# Antibody substitutions at a helix-and-loop surface of TusB

The target, tRNA 5-methylaminomethyl-2-thiouridine synthase TusB from Nitrincola, poses a problem of mixed chemistry. The site combines exposed leucine and methionine side chains with polar loop backbone and charges of both signs. A binder must cover the nonpolar surface while replacing the hydrogen bonds that the polar groups would otherwise make with water.

Target sequence: MSRSLHTLNTPPSDTDTLSHCLMALSEGDELLLIEDAVYFTLPAHRHKLPSGVPIHALAVDLQARGLTNATDISIISDPEFVNLTLHCNRVVSWF

Starting antibody Fv: VH: EVKLVESGGDLVKPGGSLKLSCAASGFTFSRYDMSWVRQTPDKRLEWVATINNDGSEKYYPDSVKGRFTISRDNAKNTLYLQIDSLKSEDTAIYFCARLGVAGSLAYWGQGTSVTVSS VL: DIVMTQSPATLSVTPGDRVSLSCRASQTVDGYLHWYQQKSHESPRLLIKFASILESGIPSRFSGSGSGSDFTLSINSVEPEDVGVYYCQNSDTYPFTFGGGTKLEIK

None of these antibodies has been made or assayed, and all structures and binding effects are computed. Binder residues are marked HC (heavy chain) or LC (light chain) and numbered sequentially along each chain; unmarked residues belong to TusB.

Initially, the LC covers a helix bearing T15, L18, S19, L22 and M23, and also meets H47 and K48. The HC follows the backbone between H47 and G52 and reaches the charged side chains R46 and D72. Each mutant is built on and compared with the current lead, beginning with this design.

## HC Y32F with LC Y32Q, T93D and Y94H

In this variant, the predicted hold on TusB is much weaker. No reliable pose emerges, so the new contacts are unknown. The substitutions alter three interface tyrosines: HC Y32 against S51 and G52, LC Y94 against H47, and LC Y32, which lies on T15, L18 and K48 and hydrogen-bonds to the P12 backbone. Lost aromatic surface is a plausible cause, but no single substitution can be blamed.

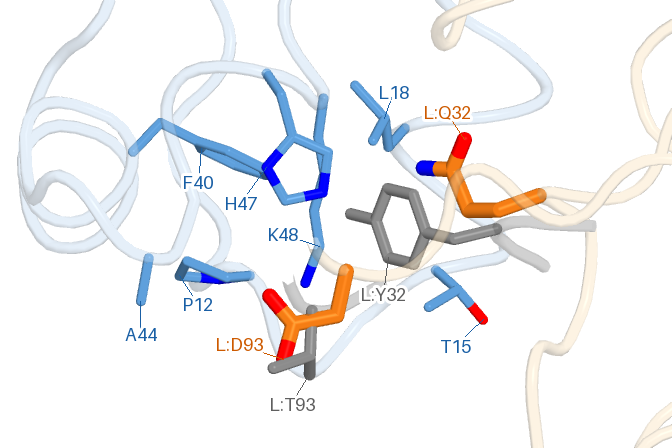
LC Y32Q and T93D near P12, T15, L18, H47 and K48, with old side chains gray, new ones orange and target residues blue. Throughout, dashed lines are the polar contacts of just the one model drawn; a bond that most other predictions lack is treated as absent in the text.

## LC G31T

With LC G31T, computed affinity holds steady. Like the glycine, this CDR-L1 threonine only grazes T15, so the position seems to accept a small side chain without profiting from it. The starting design remains the current lead.

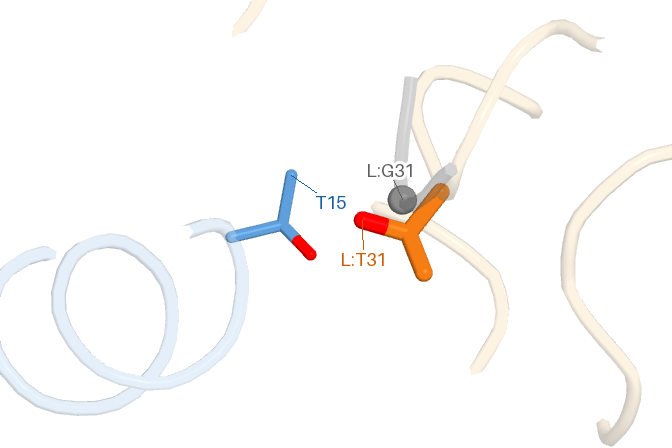
LC G31T beside T15.

## HC N52R with LC Y32W, D92Q and Y94N

In the calculations, this combination appears to compromise binding. HC R52 turns a hydrogen bond with D72 into a salt bridge but brings positive charge against R46. LC W32 keeps L18 and K48 while losing T15 and the P12 bond. LC Q92 replaces a salt bridge to K48 with a hydrogen bond, and LC N94 lets go of H47. Together these costs may outweigh the new ion pair.

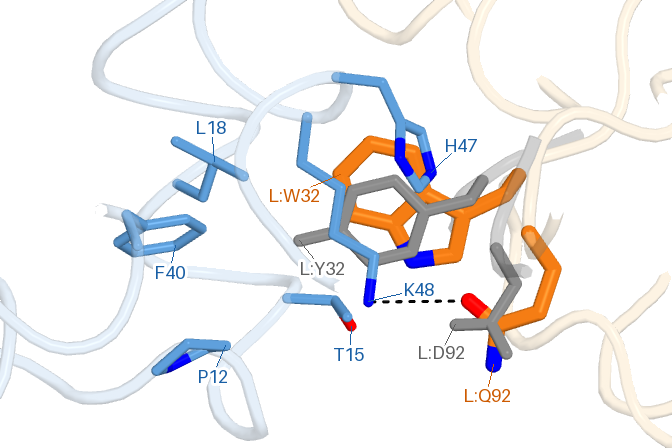
LC Y32W and D92Q among P12, T15, L18, H47 and K48.

## HC A102N

The HC A102N mutant has a much weaker predicted hold. The CDR-H3 alanine makes a main-chain hydrogen bond with K48, whereas the asparagine rests against L22. The bonds from HC D33 and HC G100 to S51 also disappear. The larger, polar side chain probably pulls the loop out of alignment with the target backbone.

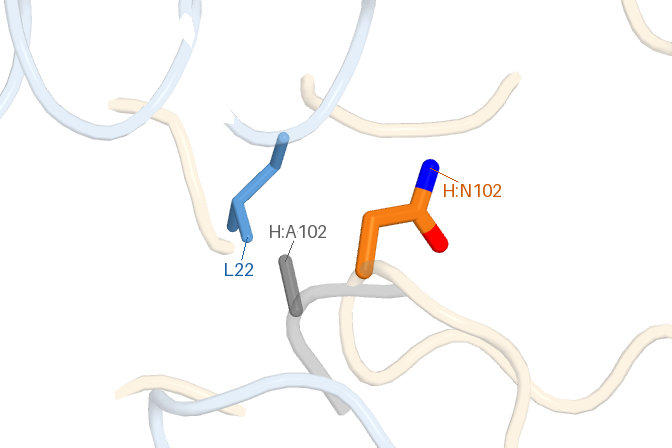
HC A102N near L22, with the old binder overlaid on the new pose.

## HC N53S with LC D30Y

After these two substitutions, modelled affinity is essentially level. HC S53 stays at the fringe of D72, as the asparagine does, and LC Y30 trades contact with T15 for contact with S13. The mutant is not carried forward.

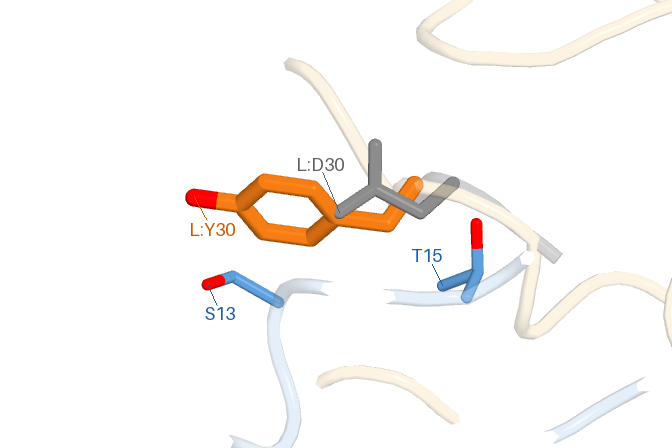
LC D30Y beside S13 and T15.

## HC N53S, D54N and V101L with LC I53M

This set appears neutral for predicted binding. HC L101 still covers L22 and P50, and LC M53 still covers M23, although LC F50 loses L22. The two CDR-H2 residues remain peripheral. Exchanging one nonpolar side chain for another seems tolerable here but brings no net benefit.

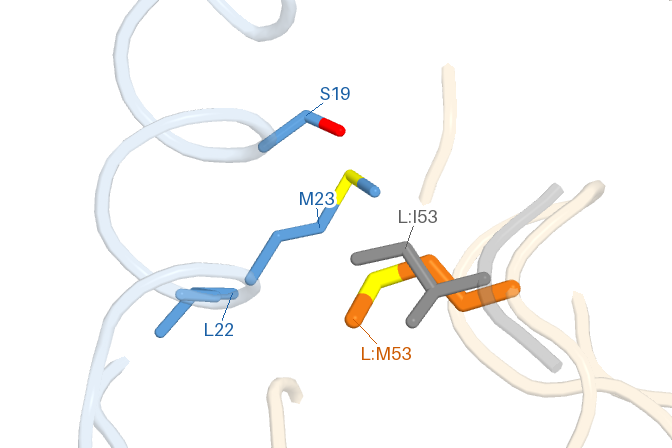
LC I53M near S19, L22 and M23.

## HC N53K

In the HC N53K variant, the computed hold is stronger. Where the asparagine only brushes D72, the lysine lies against it and hydrogen-bonds to its backbone. Its length and charge probably suit this acidic loop residue, despite new like-charge approaches between HC K53 and R46 and between HC D54 and D72. This mutant becomes the current lead.

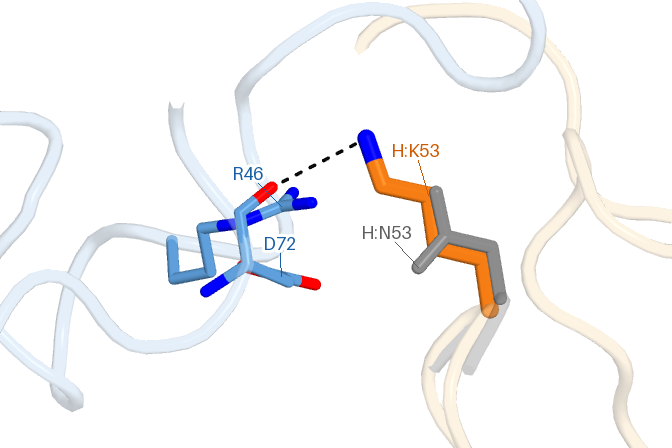
HC N53K with R46 and D72.

## HC Y59F

Introducing HC Y59F leaves predicted affinity about where it is. Either ring makes only glancing contact with P43, suggesting that the hydroxyl contributes little. The current lead is retained.

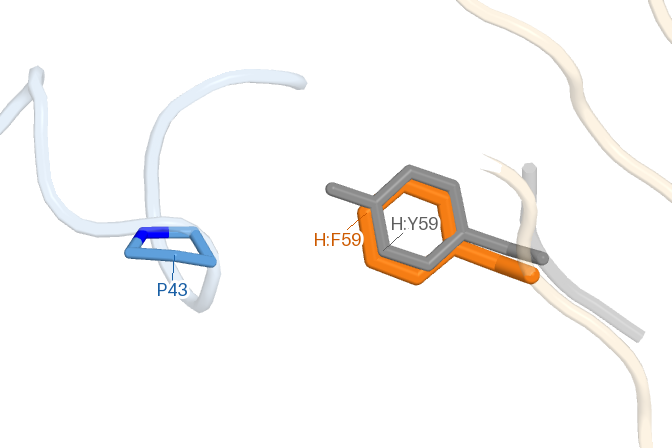
HC Y59F near P43.

## HC G100R

According to the model, HC G100R appears to impair binding. The arginine preserves the main-chain bond to S51 but adds no contact of its own, and neighboring HC L99 loses its bond to S51. New links from HC E57 to R46 and HC A102 to K48 do not compensate. Glycine may allow a CDR-H3 shape that larger residues disturb.

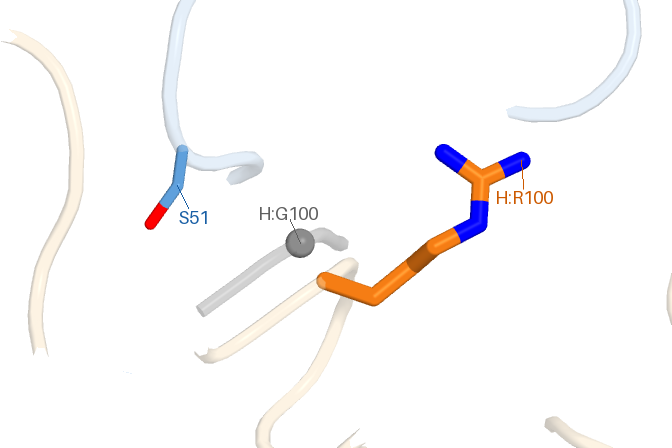
HC G100R beside S51.

## LC G31L and Y94N

This double mutant has a firmer predicted hold. LC L31 sits against T15, which glycine scarcely reaches, while LC N94 gives up the tyrosine's contact with H47. Elsewhere, HC K53 gains a salt bridge to D72 and HC A102 bonds to the K48 backbone. Leucine may cover the helix in a way that threonine does not, although its effect is not isolated. Both substitutions enter the current lead.

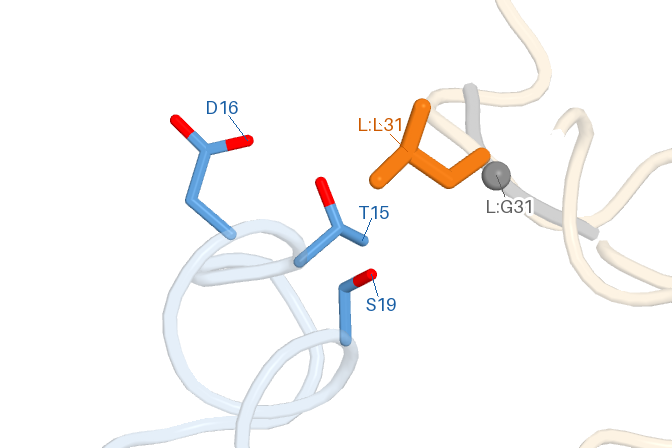
LC G31L near T15, D16 and S19.

## HC L99T with LC F50L

With this pair, computed affinity falls sharply. LC F50, in CDR-L2, spans T15, L18, S19 and L22, but leucine reaches only S19. HC T99 keeps its backbone bond to S51, yet HC D33 and HC G100 lose theirs, and HC A102 releases K48. Either reduced helix coverage or a disturbed CDR-H3 could account for the drop.

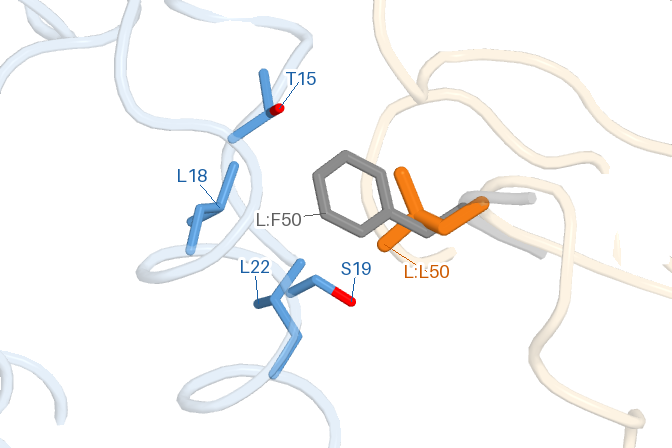
LC F50L against T15, L18, S19 and L22.

## HC N52I, D54N and G103S with LC N94Y

These substitutions appear to boost predicted binding. HC I52 exchanges a hydrogen bond to D72 for packing against both R46 and D72, without the charge that arginine brings. HC N54 removes a negative charge near D72, a change also present in an earlier neutral mutant. HC S103 bonds to the H47 backbone through its side chain, and the restored LC Y94 again meets H47.

Together these changes seem to outweigh the loss of the bonds from HC A102 to K48 and LC Y32 to P12. All four pass into the current lead.

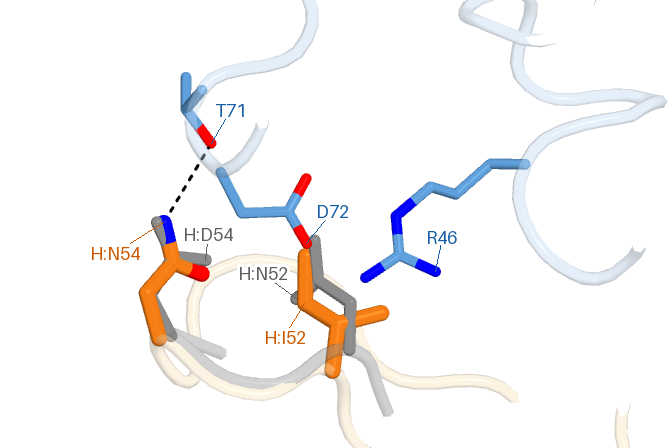
HC N52I and D54N near R46, T71 and D72.

## HC D33N, I52V and S103K with LC D30N

In this variant, the modelled hold is far weaker. HC N33 lacks the aspartate's salt bridge to R46, HC V52 loses R46 and scarcely reaches D72, and LC N30 withdraws from T15. HC K103 bonds to the backbone of H47 and K48, but the pose shifts and HC K53 loses its salt bridge to D72. Adding positive charge while removing two acids probably suits the basic R46 and K48 poorly.

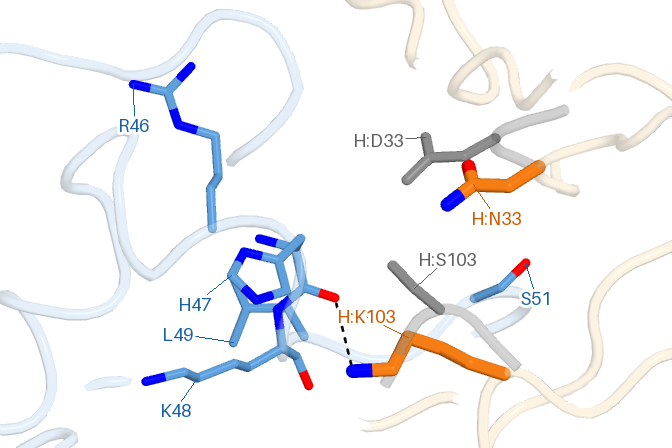
HC D33N and S103K along R46, H47, K48, L49 and S51.

## HC G100T with LC L31F, Y32N and Y94P

These changes cause a large fall in predicted affinity. HC T100 loses the main-chain bond to S51, and LC F31 leaves T15. LC N32 bonds to S19 instead of covering T15, L18 and K48, while LC P94 still meets H47. LC F50 also loses L18. Both halves of the interface seem to loosen, so the cause cannot be assigned to one position.

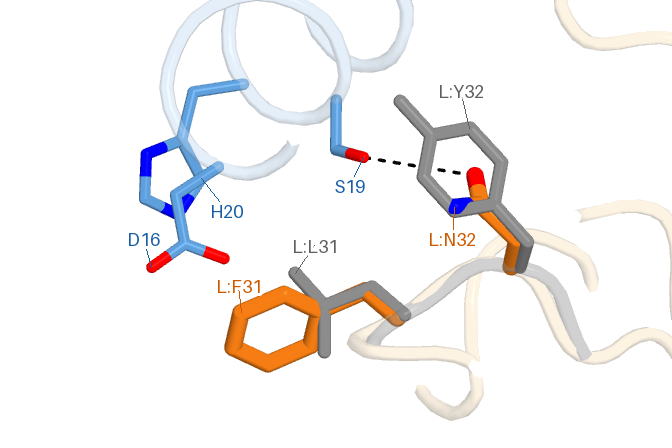
LC Y32N and L31F near D16, S19 and H20, with the old binder overlaid on the new pose.

## HC L99F with LC D30E, Y32L and I53V

In the calculations, this group appears to weaken binding. HC F99 loses the backbone bond to S51, and LC L32 retains only K48 of the tyrosine's partners. LC E30 adds a hydrogen bond to T15 and LC V53 keeps M23, but these apparently cannot offset the losses.

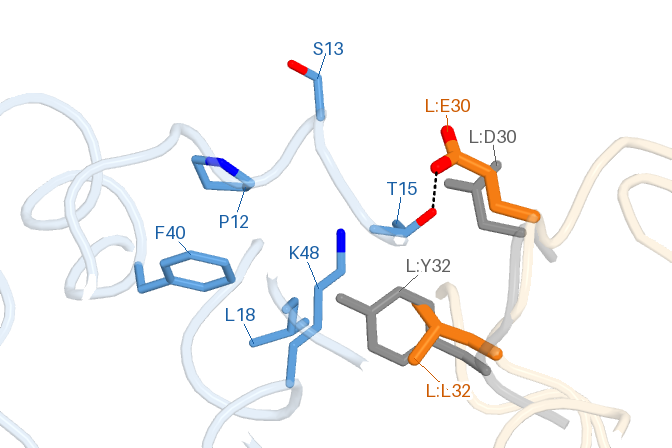
LC Y32L and D30E near P12, S13, T15, L18 and K48.

## LC D92L

In the LC D92L variant, the predicted hold is about the same. This CDR-L3 leucine keeps the backbone bond to H47 but forfeits the salt bridge to K48, and LC Y32 slips off T15 and L18. The contacts do not explain why these losses cost so little. The current lead stands.

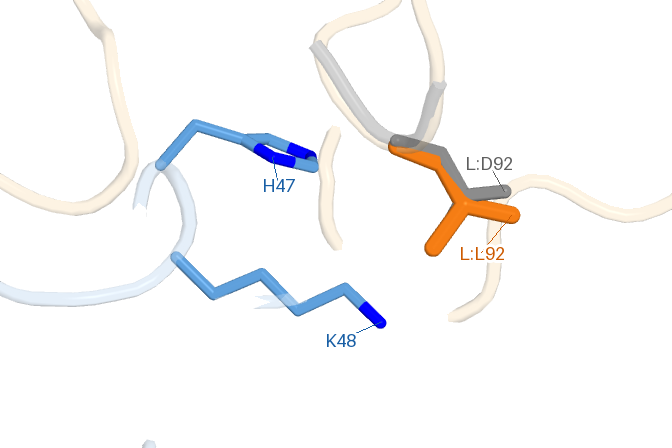
LC D92L beside H47 and K48.

## The resulting design

The best design overall carries HC N52I, N53K, D54N and G103S with LC G31L, while LC position 94 is back to tyrosine. Its interface is modelled with confidence, and its predicted binding is far stronger than that of the starting Fv.

Final sequence: VH: EVKLVESGGDLVKPGGSLKLSCAASGFTFSRYDMSWVRQTPDKRLEWVATIIKNGSEKYYPDSVKGRFTISRDNAKNTLYLQIDSLKSEDTAIYFCARLGVASSLAYWGQGTSVTVSS VL: DIVMTQSPATLSVTPGDRVSLSCRASQTVDLYLHWYQQKSHESPRLLIKFASILESGIPSRFSGSGSGSDFTLSINSVEPEDVGVYYCQNSDTYPFTFGGGTKLEIK

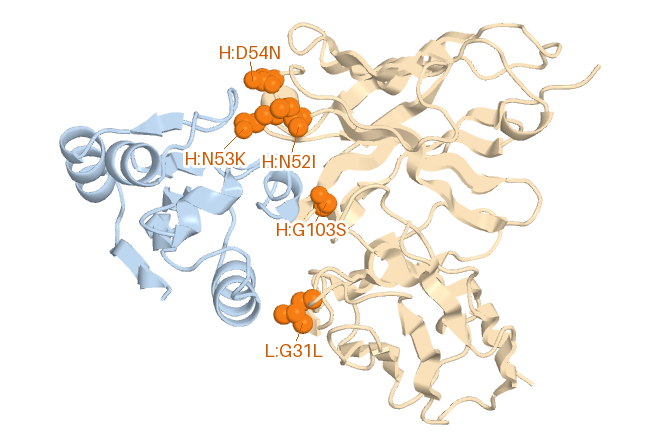
The final complex, with TusB pale blue, the binder pale orange and side chains that differ from the start as orange spheres.

## What the predictions favor at this site

On the helix from T15 to M23, the predictions favor broad nonpolar coverage from aromatic LC Y32 and LC F50, supported by LC L31 and an aliphatic residue at LC 53. Every mutant replacing either aromatic fares worse, though always alongside other substitutions.

From H47 to G52, they favor hydrogen bonds involving the main chain, with small residues in CDR-H3: HC G100, HC A102 and serine or glycine at HC 103. Arginine at HC 100 and asparagine at HC 102 are each unfavorable alone, and HC L99 is best retained. LC Y94 and LC F96 cover H47, while the salt bridge from LC D92 to K48 appears dispensable.

Around R46 and D72, they favor complementary charges, with HC D33 facing R46 and HC K53 reaching D72. The lysine is the only gain traced to a single substitution. Uncharged HC I52 and HC N54 complete the arrangement. The changes to avoid are those that enlarge the small CDR-H3 residues, strip aromatic cover from the helix, or add positive charge near R46 and K48 at the expense of existing contacts.